# Reshaping a minibinder against a Serendipita SET domain protein

The starting design is a 66-residue minibinder set against a SET domain-containing protein from Serendipita. All structures and binding effects described here are computed predictions, not laboratory measurements.

Target: MGRVPKNWPNDIQYIENPVYHSSVPSNGMALLKSAQPNERGITVMASPSEKWTHIERISTTGHPACGQLGLFASKKIPPHTMVLWYLGQVHGESRNSSDYDLSLIKTSDGINIGVDAQFQGNEARCLNDYRGIAERPNAVFKEGRTERGELRMSVWTGSKAVIKGQELLVSYGKGWWSARRTEAQQEA

Starting design: MRTIRIRLRRDPRTNNLSAHPLTGDVTDDDLRGIYAYVGARAADFRAYLRRNGPETVIEVPVPDPN

Folding the sequences together gives this model.
């Protein structure tokens, strides 16, 4: 049992590994659990090298998420750094009522697999969109596989460091589009 | 059991490990085995490549084909 982070909401289960919902079809589990032959090379994605971030309640009155949580750098985070995984319930169904559902991969027969952090997740669920806060995002979502081959959504810094105390901000439109490009149905 | 020679590389910016077989007769199951082998030893390989240069050739054991 890992420790629940400071400021963690009481009504959300903190998890350290994905929780797989029964809606994930067997061919989806295969895609999620093992390297795919058509991936470019064999790449073992870096794990977070240390605890880079913490969550805080936002009190800034101009912030679109004021009164809610945000994700903040606890120390300077270098460029191109694997910050943390985006953990949640991995599912193969429609989650229209969730604000925390990210597309992860699409099966060859058209089933969308998502990771939904509405009720179960980690600190990455507290990432806010950059719009209304900053000129551009300072972090990005990337799909990638763990050292054991498990497909997950991850959070990385881009070409610039994130300074201590700075909020990590993504583009949910961009993260959403990255997950859809991984579906292999959209050729570049 | 046989072995497959791979080129193992650490990207110094991301710390990602990449592995590329040096033979052309590698099956999908072989690739999964290579992934599992490198992943299980990822910390050691990263440490080695930080000290000794960004890439090396290793031999990875895989089951014989039928």
């Amino acid at each position: 049992m890992g420790r629940v982070p400071k400021n963690w909401p009481n009504d959300i289960q903190y998890i350290e590994n994905p929780v797989y919902h029964s809606s994930v079809p067997s061919n989806g589990m295969a895609l999620l659990k093992s390297a795919q032959p058509n991936e470019r090379g064999i790449t073992v994605m870096a794990s977070p090298s240390e605890k880079w971030t913490h969550i805080e309640r936002i009190s800034t009155t101009g912030h679109p998420a004021c009164g809610q949580l945000g994700l903040f750098a606890s120390k300077k985070i270098p460029p191109h750094t694997m910050v943390l995984w985006y953990l949640g319930q991995v599912h193969g169904e429609s989650r229209n009522s969730s604000d925390y559902d990210l597309s992860l991969i699409k099966t060859s027969d058209g089933i969308n697999i998502g990771v939904d952090a509405q009720f179960q997740g980690n600190e990455a669920r507290c990432l806010n969109d950059y719009r209304g806060i900053a000129e551009r995002p300072n972090a990005v979502f990337k799909e990638g596989r763990t050292e054991r081959g498990e497909l997950r959504m991850s959070v990385w810094t881009g070409s610039k460091a994130v300074i201590k105390g700075q909020e990590l901000l993504v583009s949910y439109g961009k993260g959403w589009w990255s997950a859809r490009r991984t579906e292999a149905q959209q050729e570049a | 059991m046989r072995t497959i020679r791979i080129r193992l590389r650490r990207d110094p910016r991301t710390n990602n490990l990449s592995a590329h077989p040096l033979t052309g007769d590698v099956t999908d199951d072989d690739l999964r085995g290579i992934y599992a082998y490198v992943g299980a030893r990822a910390a050691d390989f990263r440490a080695y490549l930080r000290r000794n240069g960004p890439e090396t050739v290793i031999e990875v054991p895989v089951p014989d084909p039928n």

The binder's second strand pairs with a target strand, with backbone hydrogen bonds from L17 to target V44 and from A19 to target I42. Its first helix lies alongside, reaching from target P37 across I42 and V44 to E147. In a binder loop, R13 meets target H80 and T14 meets target W156.

## 1. V38K

Binder V38, in the first helix, only grazes target V44. In terms of predicted binding, V38K is a large step backward from the starting design. The complex can no longer be placed reliably, perhaps because a long, charged side chain is ill suited to this hydrophobic spot.

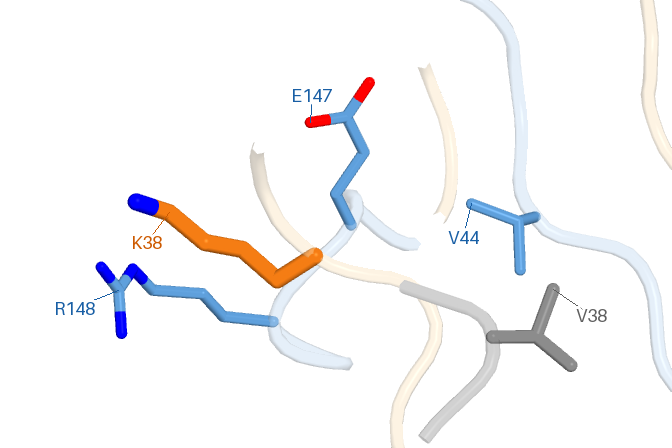
V38K, overlaid on the earlier pose near target V44, E147 and R148, with the old side chain gray, the new one orange and target residues blue. Each close-up shows one of several predicted models, with close polar atoms joined by dashes; the discussion ignores those that don't recur across predictions.

## 2. L17F and R46Y

Binder L17 pairs with target V44 through its backbone, while helix residue R46 hydrogen-bonds to the V44 backbone and forms a salt bridge with target E147. Together, L17F and R46Y are likely a major setback. No dependable pose emerges. Tyrosine cannot replace the salt bridge, but either substitution could be responsible.

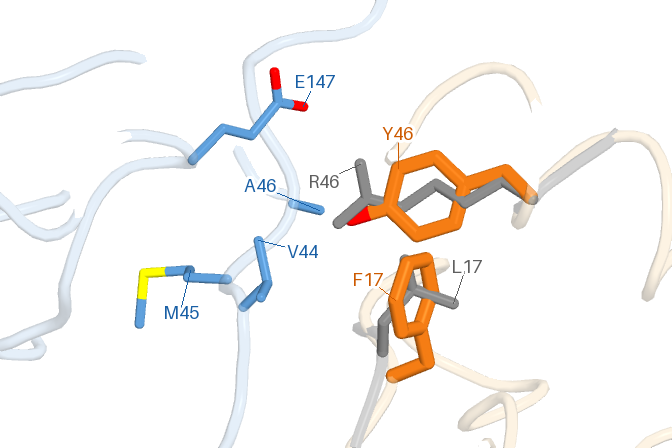
L17F and R46Y, overlaid on the earlier pose near target V44, M45, A46 and E147.

## 3. D28N

Binder D28, in the first helix, rests against target P37. In silico, D28N should sharply lower affinity. The binder's placement becomes uncertain. Asparagine keeps the shape and drops the charge, so the carboxylate may matter, though a contact with proline does not explain why.

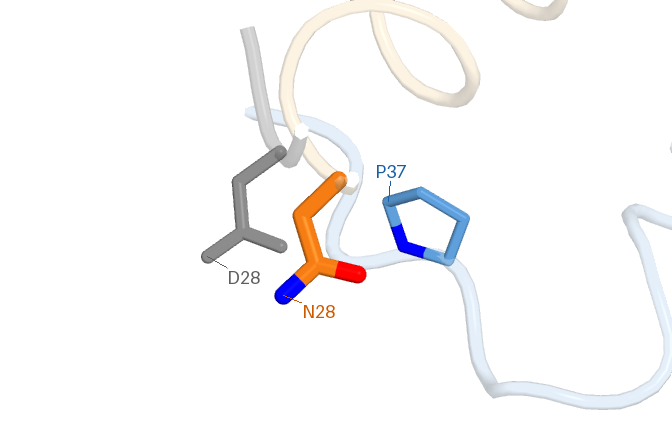
D28N beside target P37.

## 4. R46K

Binder R46 links the backbone of target V44 with the side chain of target E147. The predicted consequence of R46K is greatly weakened binding. Although the positive charge remains, the model finds no convincing arrangement. Arginine's longer reach and branched set of hydrogen-bond donors probably let it serve both partners.

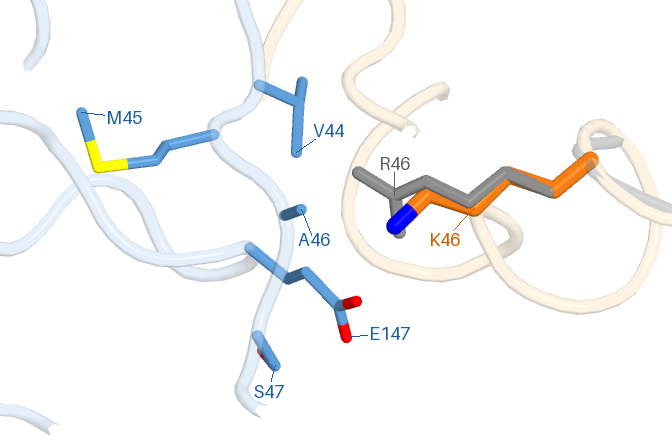
R46K, overlaid on the earlier pose near target V44, A46 and E147.

## 5. Y35H

Binder Y35 extends from the helix to touch target A35, I42, V44 and G149, and hydrogen-bonds to the backbone of target T43, R145 and T146. The expected effect of Y35H on affinity is beneficial, making this the best design so far.

Histidine lies against target I42, V44, R145 and G149 and hydrogen-bonds to the backbone of T146 and G149. Elsewhere, binder H20 gains contact with target R40, and binder R32 with target S34. The smaller ring may let the binder settle closer while still offering polar atoms to the target backbone.

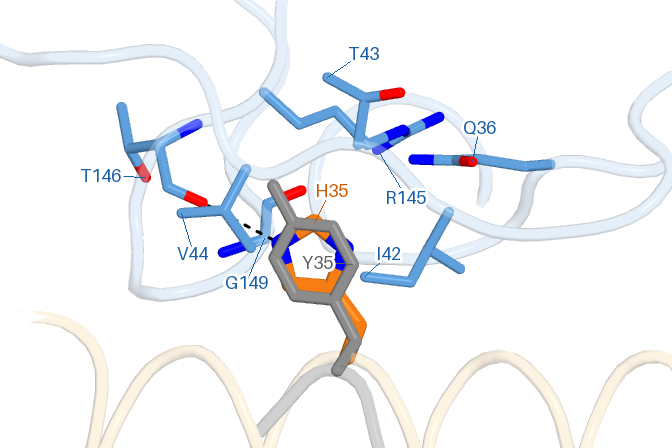
Y35H among target I42, T43, V44, R145, T146 and G149.

## 6. S18R

With H35 carried forward, the next substitution falls on binder S18, a strand residue that brushes target I42 and T43. For modelled binding, S18R is a long step back from the best design so far. The arginine hydrogen-bonds to the backbone of target R40 but also approaches its positive charge, and repulsion plausibly outweighs the new bond.

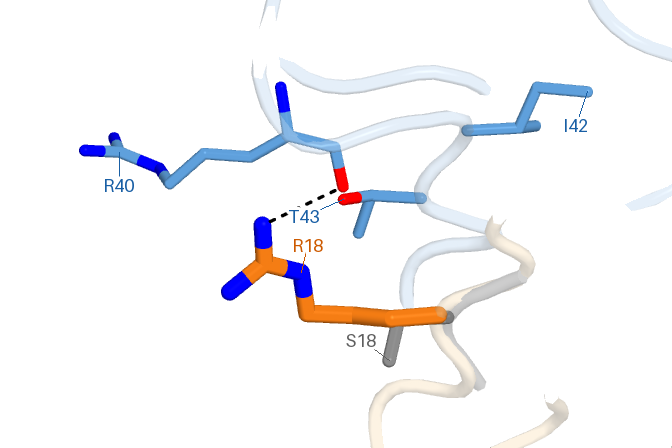
S18R near target R40, I42 and T43.

## 7. G39A

Binder G39, in the helix, makes only glancing contact with target V44 and E147. G39A is likely a severe setback. The prediction no longer settles on a trustworthy pose. Alanine usually suits a helix, so I suspect that even a methyl group crowds the target here.

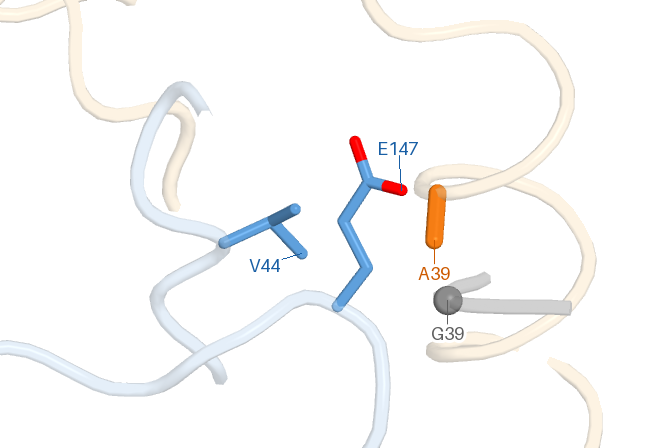
G39A near target V44 and E147.

## 8. S18E

This design again replaces binder S18, with its light contact to target I42 and T43. In silico, S18E should lower affinity. Glutamate engages those residues no better than serine. Binder I34 gains contact with target I42, but binder A19 loses its packing there, and binder H20 parts from target R40. Since arginine also fares poorly, long, charged side chains of either sign seem unsuitable.

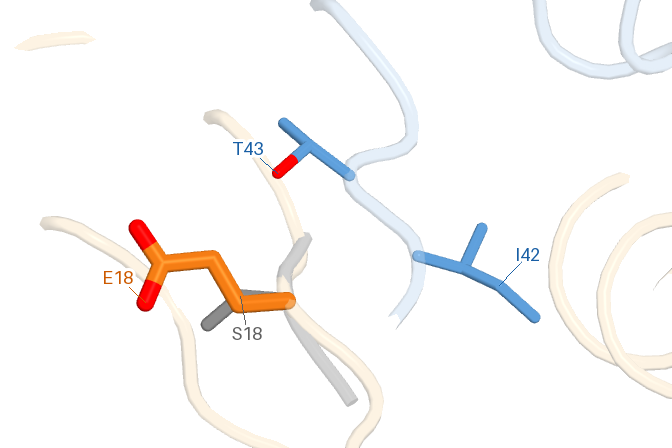
S18E beside target I42 and T43.

## 9. S18T and V57P

Binder S18 skims target I42 and T43, whereas V57, in the binder's third strand, has no lasting target contact. The computed consequence of S18T with V57P is strengthened binding, and both are carried forward.

T18 now sits against target T43, while P57 stays out of the interface. A short, beta-branched threonine suits a strand and adds a methyl group for packing. Proline could also act through the binder's fold, so neither substitution can take the credit alone.

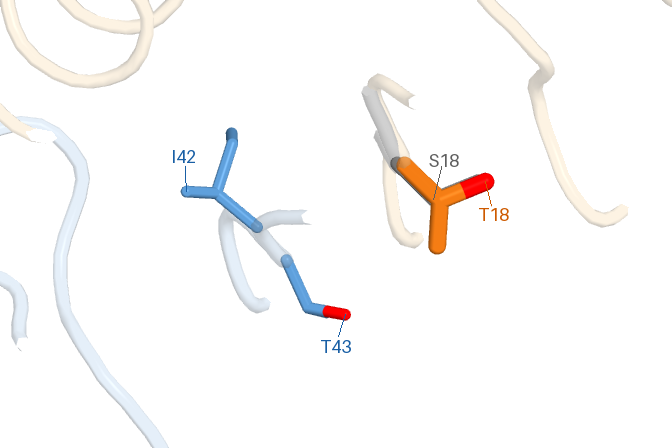
S18T beside target I42 and T43.

## 10. D28E and H35Y

Binder D28 touches target P37, and binder H35 nestles among target I42, V44, R145 and G149, hydrogen-bonded to the T146 backbone. The predicted effect of D28E with H35Y is strongly detrimental. The docking becomes unreliable. Restoring tyrosine presumably undoes the earlier gain, and lengthening the acid at 28 may add to the cost, but their shares cannot be separated.

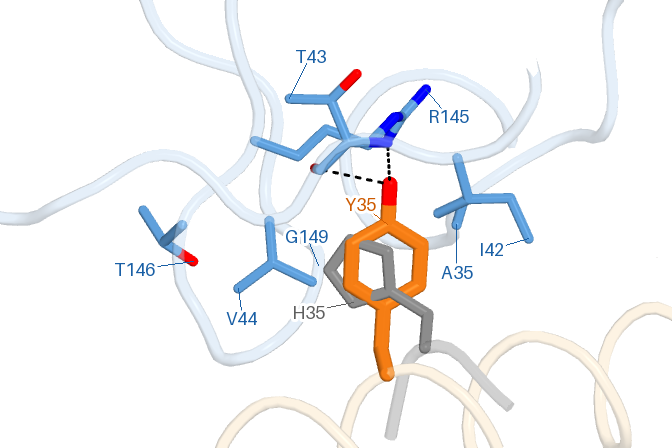
H35Y among target A35, I42, V44, R145, T146 and G149.

## 11. N16Y

Binder N16, in the pairing strand, hydrogen-bonds to the backbone of target A46. In predicted binding, N16Y falls far behind the best design so far. No well-defined complex results. A bulky ring probably cannot reproduce the small amide's fit against the target backbone.

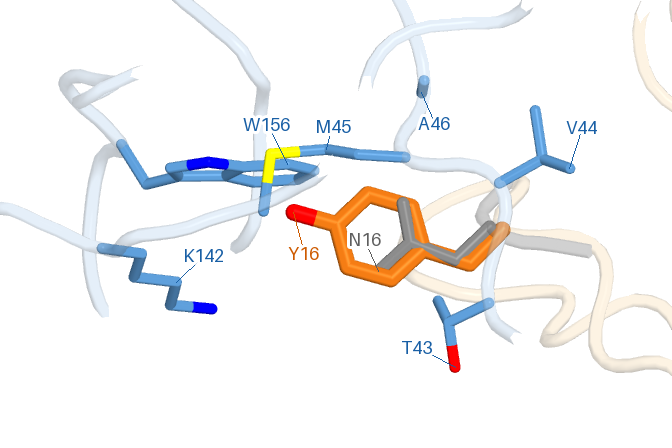
N16Y, overlaid on the earlier pose near target T43, A46 and W156.

## 12. L17M

Binder L17 contributes a backbone hydrogen bond to target V44. L17M is likely a substantial setback. That bond survives, and binder N16 and I34 even gain contacts with target W156 and I42, respectively. The contacts do not explain the loss; leucine may support the binder's own packing better than flexible methionine.

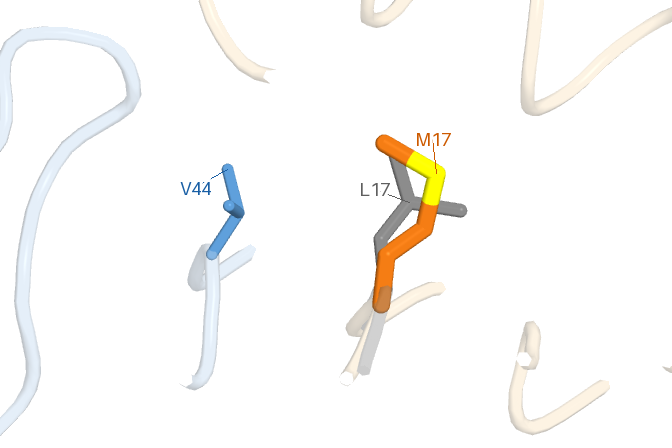
L17M beside target V44.

## 13. G33Q

Binder G33 lies in the helix without any persistent target contact. In silico, G33Q should leave affinity about the same, and it is not carried forward. Glutamine also stays clear of the target, which probably explains the tolerance. Binder V38 gains contact with target V44, to no evident benefit.

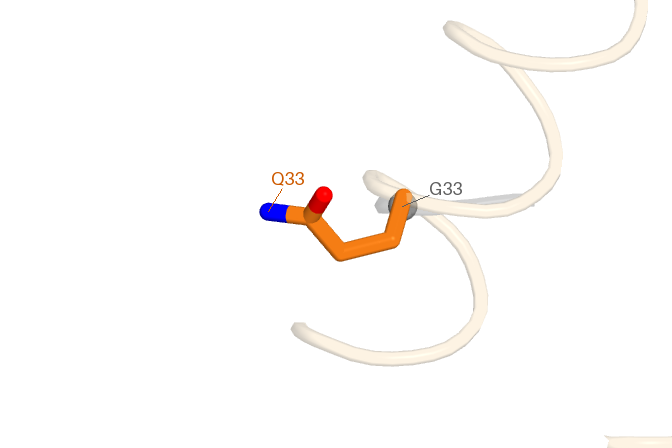
G33Q, with no target residue close enough to be drawn.

## 14. N16D

This substitution returns to binder N16 and its hydrogen bond to the target A46 backbone. The predicted consequence of N16D is much weaker binding. Aspartate retains a hydrogen bond there and adds contact with target T43, so the contacts alone do not account for the drop. Placing a charge in the interface may be costly; alongside N16Y, this suggests a preference for a small, neutral amide.

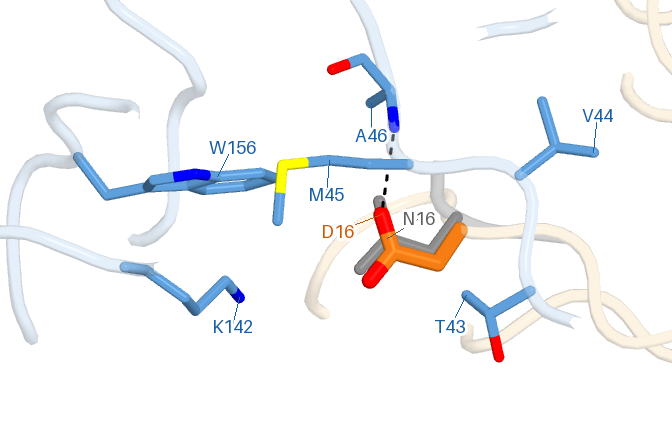
N16D near target T43, A46 and W156.

## 15. A19G

Binder A19 meets target I42 through both a backbone hydrogen bond and side-chain packing. The expected effect of A19G on affinity is beneficial, and it is kept. Glycine preserves the hydrogen bond, and binder I34 gains contact with target I42. Removing the methyl may let strand and helix close around I42, though the I34 contact also appears in poorer designs and cannot be the whole explanation.

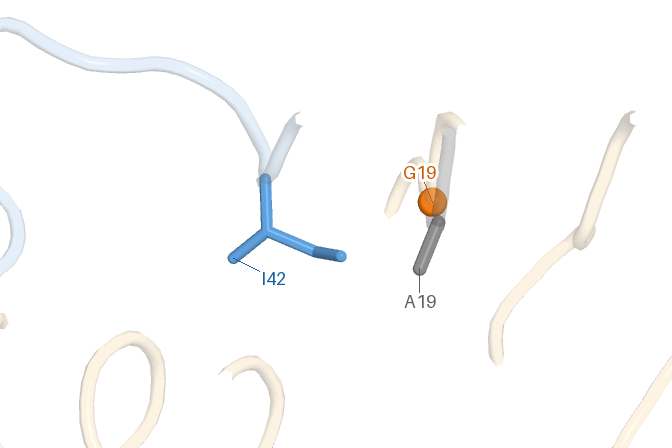
A19G beside target I42.

## The resulting design

The best design overall carries S18T, A19G, Y35H and V57P. It is predicted to bind far better than the start, with a confidently modelled interface.

Final design: MRTIRIRLRRDPRTNNLTGHPLTGDVTDDDLRGIHAYVGARAADFRAYLRRNGPETPIEVPVPDPN

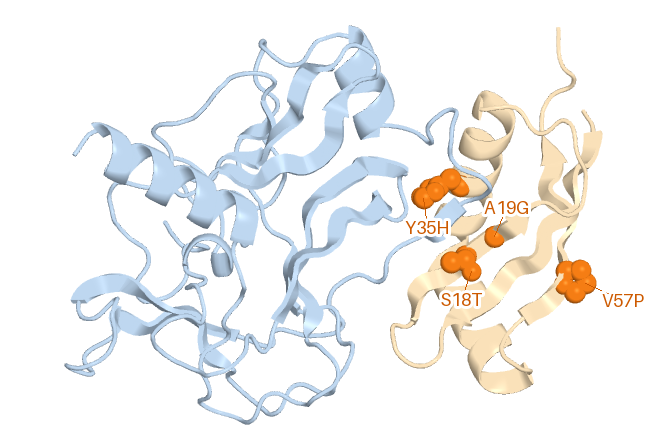
The final complex, with the target pale blue, the binder pale orange and side chains that differ from the start as orange spheres.

## What this target wants from a binder

The predictions favor a binder that pairs its backbone with target I42 and V44 and covers their side chains with a helix. Along the binder's strand, they prefer neutral asparagine at 16, leucine at 17 and glycine at 19. Threonine suits 18, although it appears only together with P57.

On the binder's helix, hydrophobic L31, I34 and V38 gather around target I42. Histidine is favored over tyrosine at 35, where it reaches the target T146 backbone, and arginine at 46 bridges target V44 and E147. Aspartate at 28 and glycine at 39 appear worth keeping, while 33 tolerates glutamine.

The models disfavor the charged replacements tried at binder positions 16, 18 and 38, added bulk at 16 and 39, and even the seemingly conservative L17M, D28N and R46K.